The target was a carboxypeptidase regulatory-like domain-containing protein from Marinilabiliaceae, with the sequence: MRNTLTLLAYILLISLYSCEKEAGEGGMATIRGKVIIEDYNFDFTILRDTYPAQAYDVYIIYGKDEFYSDKIETSYDGYYEFNYLREGDYKIFAYSKDKTLDYNETSERIAIIKEVSITSKKQTVQVEDIIVAK

The starting design was a helical minibinder of 93 residues: SLLDKENYSKEDLKEIFKRVFKMMKIIKEMNPVAMQNSNVTSIFKEVIRLYKIFKKNGSLSKKDQKILVKAYKEVEVILEKLKEKKKEWEKRQ

A model of the two together, with the target as the first chain:
Amino acid sequence: MRNTLTLLAYILLISLYSCEKEAGEGGMATIRGKVIIEDYNFDFTILRDTYPAQAYDVYIIYGKDEFYSDKIETSYDGYYEFNYLREGDYKIFAYSKDKTLDYNETSERIAIIKEVSITSKKQTVQVEDIIVAK
Amino acid sequence: SLLDKENYSKEDLKEIFKRVFKMMKIIKEMNPVAMQNSNVTSIFKEVIRLYKIFKKNGSLSKKDQKILVKAYKEVEVILEKLKEKKKEWEKRQ
């Protein structure tokens, strides 16, 4: 009896939690941030300069998607903004050279990913700067 | 075939590494989220570890050659599954 009621309560709770909001376009929220370039020498031993990334591709992944749905370029001063978003979870990324390269025979790029949650309909989320190596 | 040998020459190993690194690059660029999967990253780290040994010594032990071939095949499976997932995702967009 008690174990059966506990199981039924657990099943009911799972059902309630499966009704989640769907991340994506069609809302009123905004995600914004900045991309900074760290400009290194060829073997990444010397940081030569740091500056905002102009016209740099920034990508957005909605919810649990495995692939990005949209791409924008940063402004001349390194800022990006994704508008009209629904509540939900997002991943924001830009590509960077991999500073840990010491197998050199390939040019490797990695994604620098920021995880973002929108929890209210008109929220504006300021993302930590995305630092990319050039 | 390149992967069906009992013994791998230095040139065979260079070609295997070239091909596996090419596949790893495609995976990273096609699905950045894959790099958050510990199974994927552990396979990639194993390839990189073997490459460092190969670059230092100019060869791999028989044991390490078997590990490289296994890792190569695992990377192929990851890439093929990713391509199928991407096709399915594109149909829904």
């Amino acid at each position: 009896m008690r174990n059966t009621l506990t199981l039924l309560a657990y099943i009911l709770l799972i059902s309630l939690y499966s009704c989640e909001k769907e991340a994506g376009e069609g809302g009123m929220a905004t995600i914004r941030g900045k991309v900074i370039i760290e400009d290194y020498n060829f073997d990444f031993t010397i940081l030569r300069d740091t500056y905002p990334a102009q016209a740099y591709d920034v990508y957005i992944i909605y919810g649990k998607d495995e692939f990005y749905s949209d791409k924008i370029e940063t402004s001349y001063d390194g800022y990006y903004e994704f508008n009209y978003l629904r509540e939900g979870d997002y991943k924001i990324f830009a590509y960077s050279k991999d500073k840990t390269l010491d197998y050199n025979e390939t040019s490797e790029r990695i994604a620098i990913i920021k995880e973002v949650s929108i929890t209210s309909k008109k929220q504006t989320v300021q993302v930590e700067d995305i630092i990319v190596a050039k | 075939s390149l992967l069906d040998k009992e013994n791998y020459s230095k040139e065979d190993l260079k070609e295997i590494f070239k091909r596996v690194f090419k596949m790893m690059k495609i995976i990273k660029e096609m699905n950045p989220v894959a790099m958050q999967n510990s199974n994927v990253t552990s396979i990639f780290k194993e390839v990189i570890r073997l490459y460092k040994i190969f670059k230092k010594n100019g060869s791999l032990s028989k044991k390490d050659q078997k590990i490289l071939v296994k890792a190569y095949k695992e990377v192929e499976v990851i890439l093929e599954k990713l391509k199928e997932k991407k096709k399915e995702w594109e149909k829904r967009q």

The target site combined a largely hydrophobic strand surface (Phe93, Tyr95, Ala111, Ile113) with acidic loops around Glu66 and Glu108. Binder Pro32 rested on the strands, while the binder's fourth helix lay against target Phe67. All structures and changes in binding described here were computed, not measured. Each variant was built from, and compared with, the best design so far, termed the template.

## Variant 1: Asn31 and Lys86

If tested, a binder with histidine in place of Asn31 and isoleucine in place of Lys86 would be expected to trail the template. The loop residue Asn31 had grazed target Glu66 and Phe67, and Lys86 had lain against Phe67. No reliable binding arrangement emerged, leaving the cause unclear.

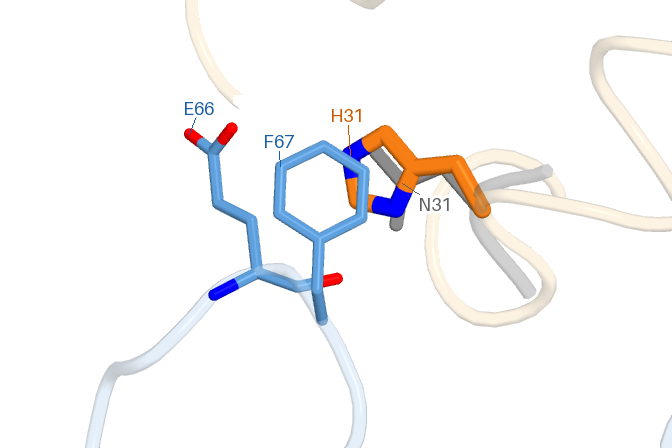
Histidine in place of binder Asn31 near target Glu66 and Phe67, with the old side chain gray, the new orange and target residues blue. The close-ups each come from a single predicted structure, whose polar contacts are dashed; a bond that most other predictions lack is treated as absent in the text.

## Variant 2: Lys85 and Lys86

With arginine in place of Lys85 and tyrosine in place of Lys86, the target was predicted to be engaged better. Arg85 kept the salt bridge to target Glu66, and Tyr86 met target Phe67 with an aromatic ring, plausibly a better partner than lysine. Binder Asn31 gained a hydrogen bond to Glu66, while binder Gln36 lost one to target Glu115. Both replacements entered the template.

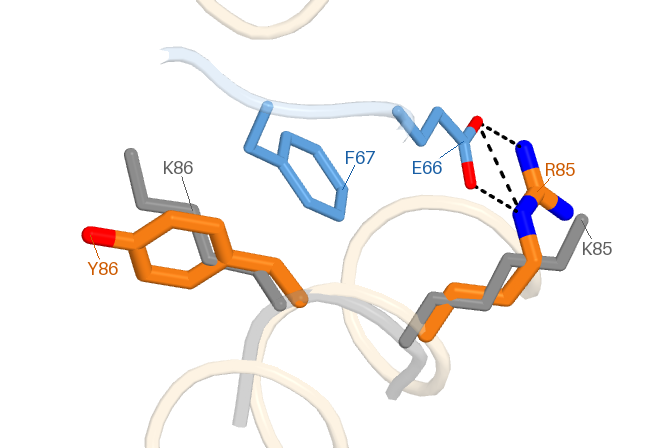
Arginine and tyrosine in place of binder Lys85 and Lys86, with target Glu66 and Phe67.

## Variant 3: Asn31 and Val33

The form with isoleucine in place of Asn31 and leucine in place of Val33 performed worse in the predictions. Ile31 touched target Glu66 and Phe67, but its hydrocarbon side chain could not keep the hydrogen bond to Glu66. Leu33 retained target Lys91 and exchanged Glu66 for Ile113. The weakened hold on Glu66 may have outweighed the added hydrophobic contact.

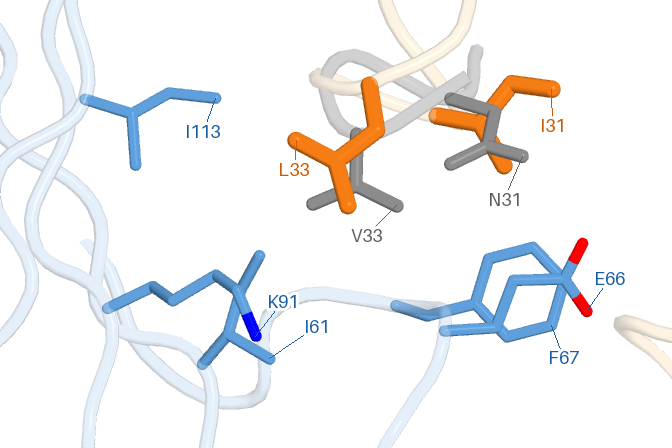
Isoleucine and leucine in place of binder Asn31 and Val33, with target Glu66, Phe67, Lys91 and Ile113.

## Variant 4: Tyr51 and Arg85

The variant with alanine in place of Tyr51 and tyrosine in place of Arg85 showed far poorer predicted binding, and its placement was uncertain. Tyr51, on the third helix, had only brushed target Glu105, whereas Arg85 had paired with target Glu66. Losing either the ring or the charge could have been responsible.

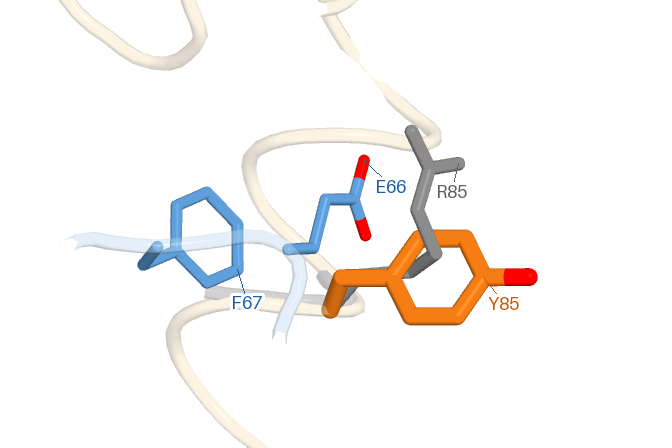
Tyrosine in place of binder Arg85, overlaid on the template's pose, with target Glu66 and Phe67.

## Variant 5: Glu29 and Trp89

Aspartate in place of Glu29, with tyrosine in place of Trp89, seemed to diminish predicted affinity greatly. Glu29 had made a salt bridge to target Arg109 and a backbone hydrogen bond with Tyr95, while Trp89 had covered target Phe67 and Tyr68. The smaller side chains may have fallen short of these partners, although no dependable complex was obtained.

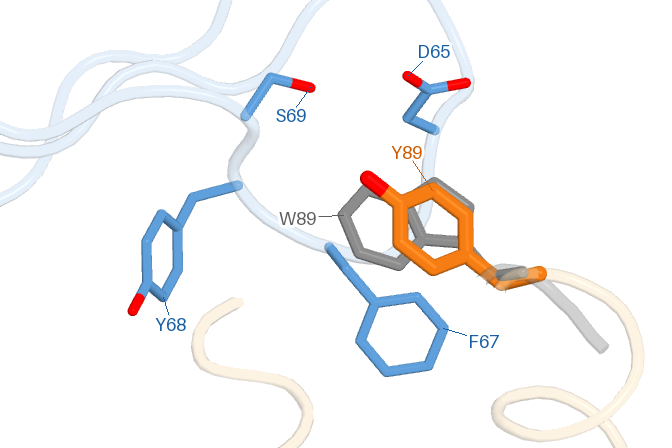
Tyrosine in place of binder Trp89, with target Phe67 and Tyr68.

## Variant 6: Gln36 and Arg85

Methionine in place of both Gln36 and Arg85 would be expected to fall behind the template if tested. Met36 settled against target Lys91 and Ile113, which glutamine had scarcely reached. Met85 still touched target Glu66 and Phe67 but, being neutral, formed no salt bridge, probably the greater effect.

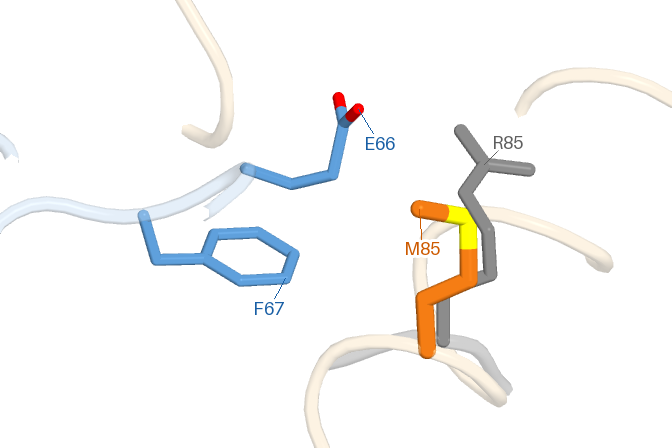
Methionine in place of binder Arg85, with target Glu66 and Phe67.

## Variant 7: Asn31 and Tyr51

With proline in place of Asn31 and lysine in place of Tyr51, modelled engagement was far worse, and the binder could not be placed reliably. Proline cannot donate a hydrogen bond, as Asn31 had to target Glu66, and it constrains the backbone. The removal of Tyr51 offered a second possible cause.

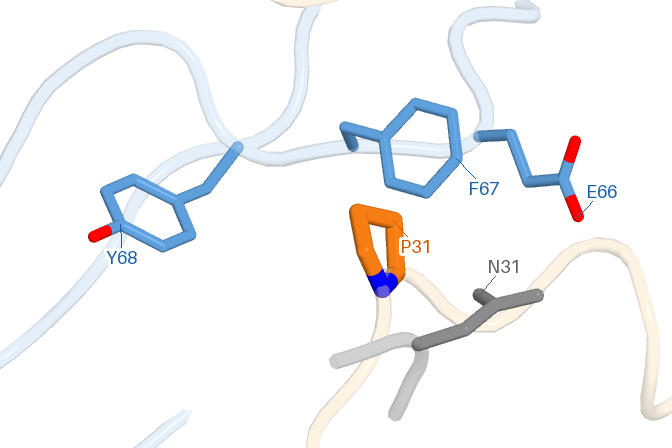
Proline in place of binder Asn31, overlaid on the template's pose, with target Glu66, Phe67 and Tyr68.

## Variant 8: Phe21 and Gln93

The form carrying methionine in place of Phe21 and tyrosine in place of Gln93 was predicted to perform worse. Position 21 made no lasting target contact with either side chain, and the terminal tyrosine lost only a faint touch on target Ser69. The contacts did not explain the decline.

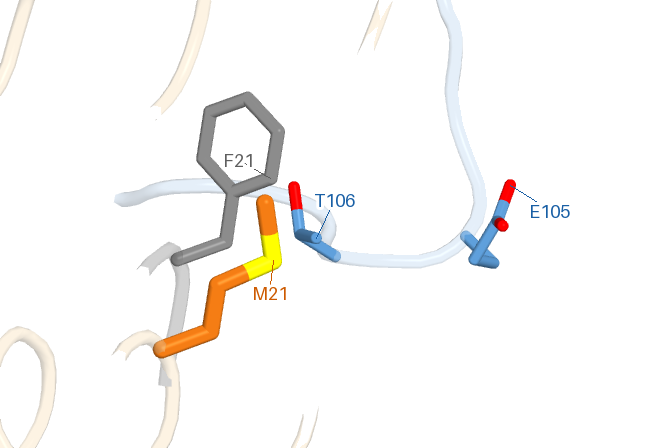
Methionine in place of binder Phe21, with target Glu105 and Thr106.

## Variant 9: Glu29 and Arg85

The variant with aspartate in place of Glu29 and leucine in place of Arg85 showed much poorer computed binding. Asp29 kept the salt bridge to target Arg109 but lost the backbone hydrogen bond with Tyr95. Leu85 retained target Phe67 and gave up Glu66. Two polar anchors thus disappeared together, and either loss may have mattered.

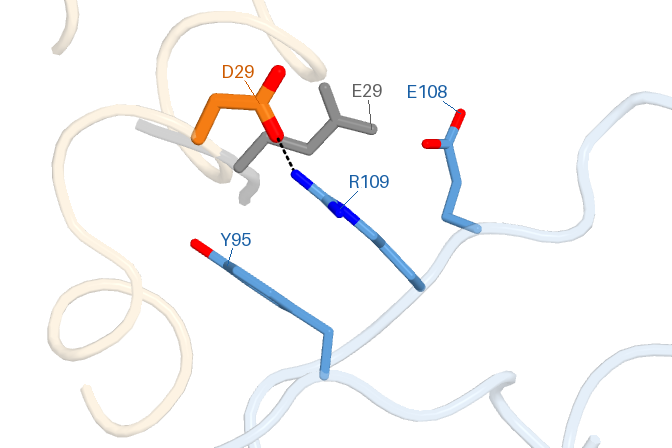
Aspartate in place of binder Glu29, with target Tyr95 and Arg109.

## Variant 10: Asn31 and Val77

Serine in place of Asn31, with lysine in place of Val77, seemed to enhance predicted affinity greatly. The small serine preserved the hydrogen bond and packing with target Glu66, while position 77, on the fourth helix, remained without a lasting target contact. Lysine may have suited the helix or the acidic site, but the contacts did not account for the gain. Both replacements were carried forward.

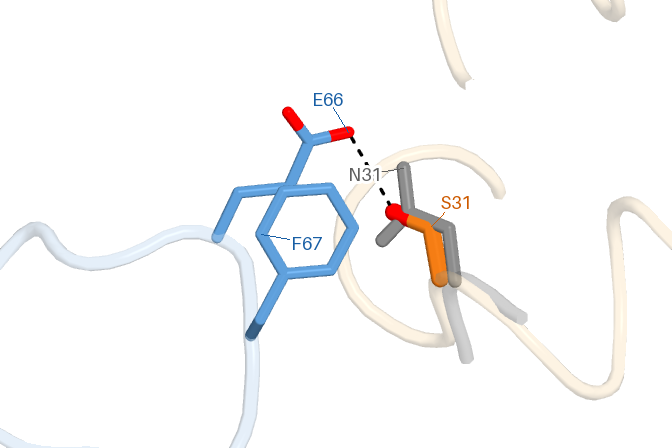
Serine in place of binder Asn31, with target Glu66 and Phe67.

## Variant 11: Lys28 and Met30

If tested, arginine in place of Lys28 with leucine in place of Met30 would be expected to finish about level with the template. Arg28 maintained the salt bridge to target Glu108, suggesting that either positive side chain could serve. Leu30 sat more closely against target Phe67 than methionine had, without evident net benefit. The template was retained.

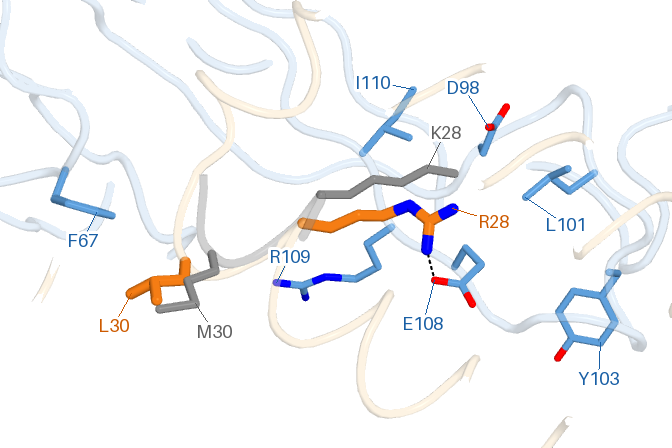
Arginine and leucine in place of binder Lys28 and Met30, with target Phe67 and Glu108.

## Variant 12: Ser31 and Tyr51

With proline in place of Ser31 and lysine in place of Tyr51, predicted engagement was far worse, and again no trustworthy complex formed. The pair removed the hydroxyl that bonded to target Glu66 and a ring that, in this template, rested on target Tyr103. The two effects remained inseparable.

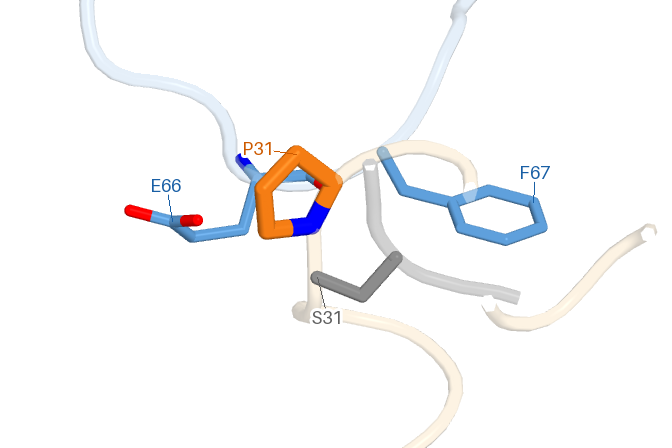
Proline in place of binder Ser31, with target Glu66 and Phe67.

## Variant 13: Phe21 and Pro32

The form with glutamine in place of Phe21 and tryptophan in place of Pro32 performed far worse in the model. Position 21 stayed clear of the target. Trp32 kept target Phe93 and Ile113, lost Ala111 and reached Ile61 and Lys91, and the binder shifted. The indole was probably too bulky for the space that proline had filled.

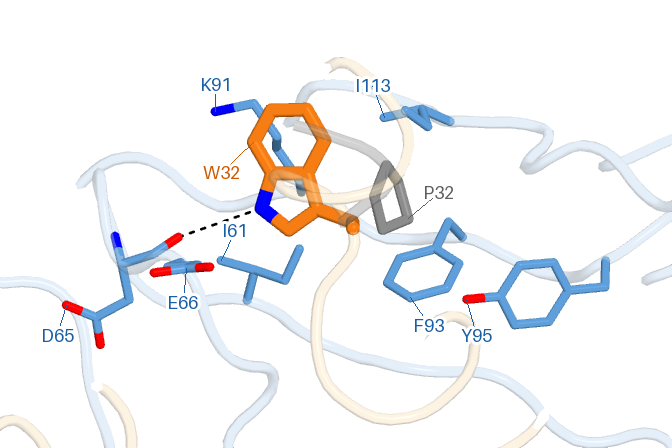
Tryptophan in place of binder Pro32, with target Ile61, Lys91, Phe93 and Ile113.

## Variant 14: Phe21 and Arg85

The variant with histidine in place of Phe21 and tyrosine in place of Arg85 showed far poorer predicted binding. His21 found no stable partner, and Tyr85 touched target Phe67 but lost the salt bridge to Glu66. New packing by binder Met30 and Leu82 on that loop apparently did not compensate.

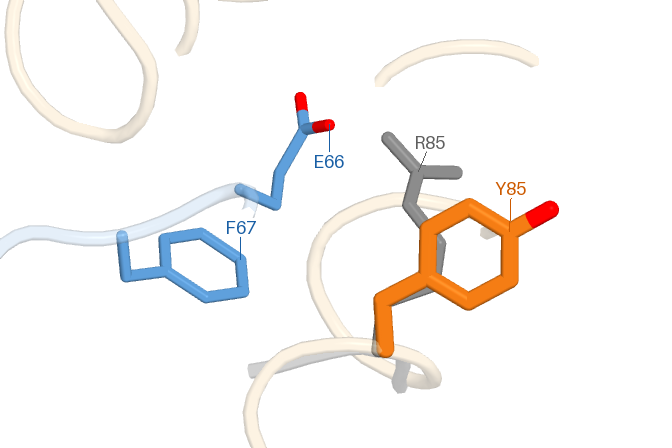
Tyrosine in place of binder Arg85, with target Glu66 and Phe67.

## Variant 15: Phe21 and Ile48

Leucine in place of Phe21, with histidine in place of Ile48, seemed to enhance predicted affinity. Leu21 only grazed target Glu108. Whereas Ile48 had leaned on target Tyr103, His48 lay against Leu101 and Glu108 and hydrogen-bonded to the latter, its polar ring plausibly suiting this mixed surface. Binder Lys25 also reached target Ser107, and binder Lys28 gained a salt bridge to target Asp98. Both replacements joined the template.

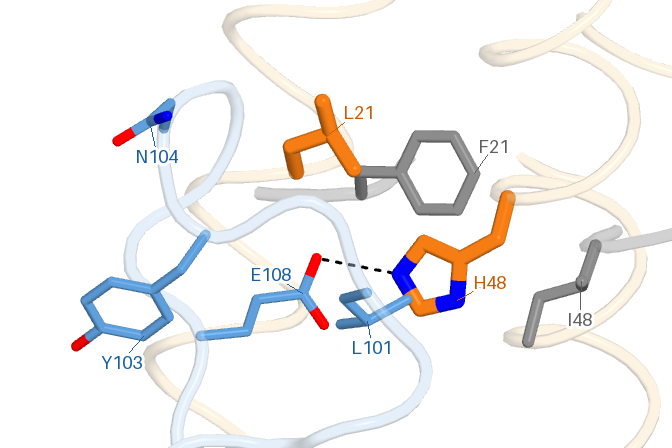
Leucine and histidine in place of binder Phe21 and Ile48, with target Leu101, Tyr103 and Glu108.

## Variant 16: Pro32 and Tyr86

Leucine in place of Pro32, with arginine in place of Tyr86, would be expected to fall far behind the template if tested. Like tryptophan, Leu32 exchanged target Ala111 for Ile61, while Arg86 still met target Phe67. Despite gains elsewhere, the recently acquired contacts with target Asp98, Leu101 and Ser107 vanished, suggesting that the larger residue at 32 had unsettled the fit.

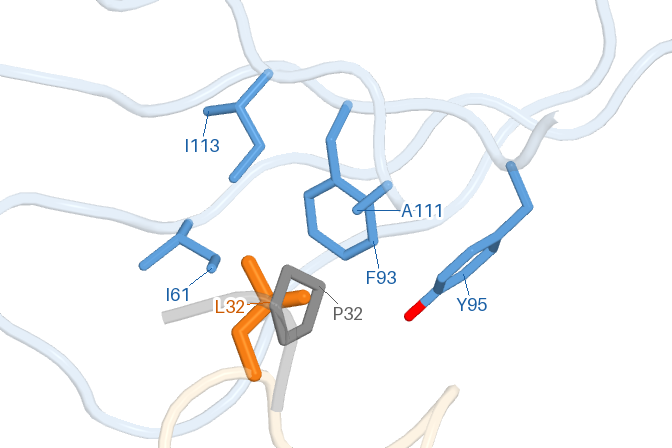
Leucine in place of binder Pro32, with target Ile61, Phe93, Ala111 and Ile113.

## Variant 17: Arg85 and Tyr86

With lysine in place of Arg85 and asparagine in place of Tyr86, computed engagement was far worse. Lys85 kept the salt bridge to target Glu66, so that bridge alone was insufficient. Asn86 still touched target Phe67, but binder Leu82 slipped from that ring to Glu66. Poorer hydrophobic cover of Phe67 was a possible cause.

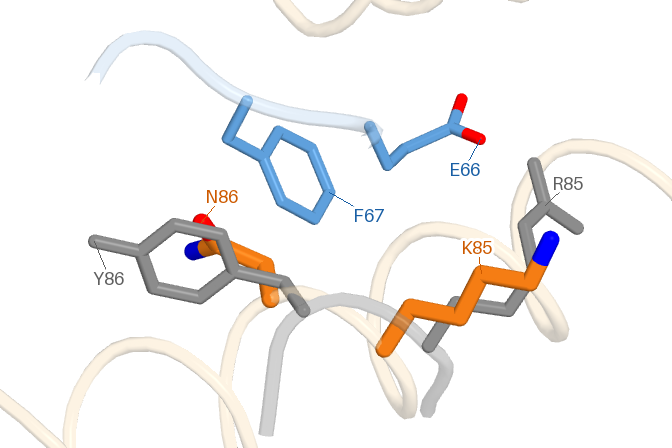
Lysine and asparagine in place of binder Arg85 and Tyr86, with target Glu66 and Phe67.

## Variant 18: Ala34 and Tyr86

The form with leucine in place of both Ala34 and Tyr86 was predicted to perform on a par with the template, which was retained. Position 34 remained at the fringe of target Glu66. Leu86 took over the contact with target Phe67, suggesting that an aromatic ring was not essential there.

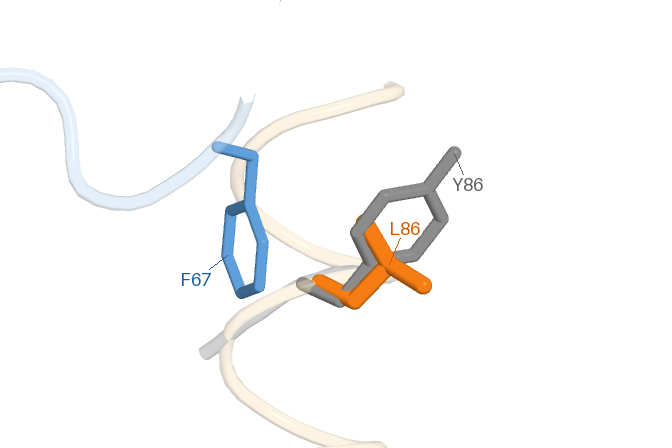
Leucine in place of binder Tyr86, with target Phe67.

## The resulting design

The best design was variant 15, which differed from the start by Leu21, Ser31, His48, Lys77, Arg85 and Tyr86. It was predicted to bind far better than the starting design, through a confidently modelled interface.

Its sequence was: SLLDKENYSKEDLKEIFKRVLKMMKIIKEMSPVAMQNSNVTSIFKEVHRLYKIFKKNGSLSKKDQKILVKAYKEVEKILEKLKERYKEWEKRQ

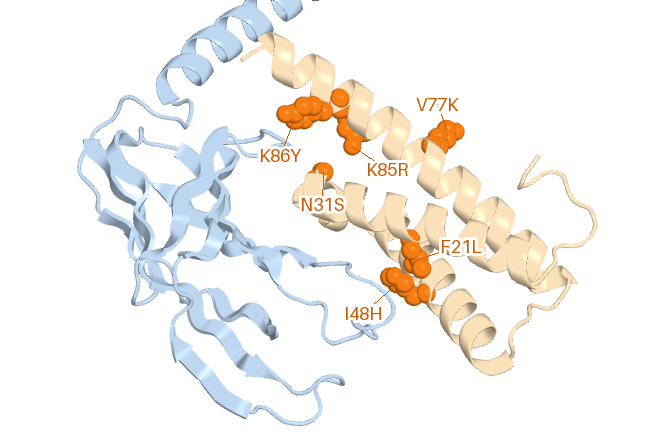
The final complex, with the target pale blue, the binder pale orange and side chains differing from the start as orange spheres.

## What the target required

Because replacements always came in pairs, individual preferences remained inferences. At target Glu66, the predictions favored a small hydrogen-bond donor at binder position 31 and a positive side chain, preferably arginine, at 85. Target Phe67 was best covered by binder Leu82, Trp89 and tyrosine or leucine at 86, and the hydrophobic strands by the compact binder Pro32.

Along the other acidic loop, the predictions favored lysine or arginine at binder position 28 and histidine at 48, both facing target Glu108. Binder Lys55 paired with target Asp102, and binder Glu29 held target Arg109 and Tyr95.

The predictions disfavored neutral residues at binder position 85, histidine, isoleucine or proline at 31, larger side chains at 32, aspartate at 29, asparagine or arginine at 86, and removal of Tyr51. Added hydrophobic contact did not rescue the variants that gave up polar bonds to target Glu66.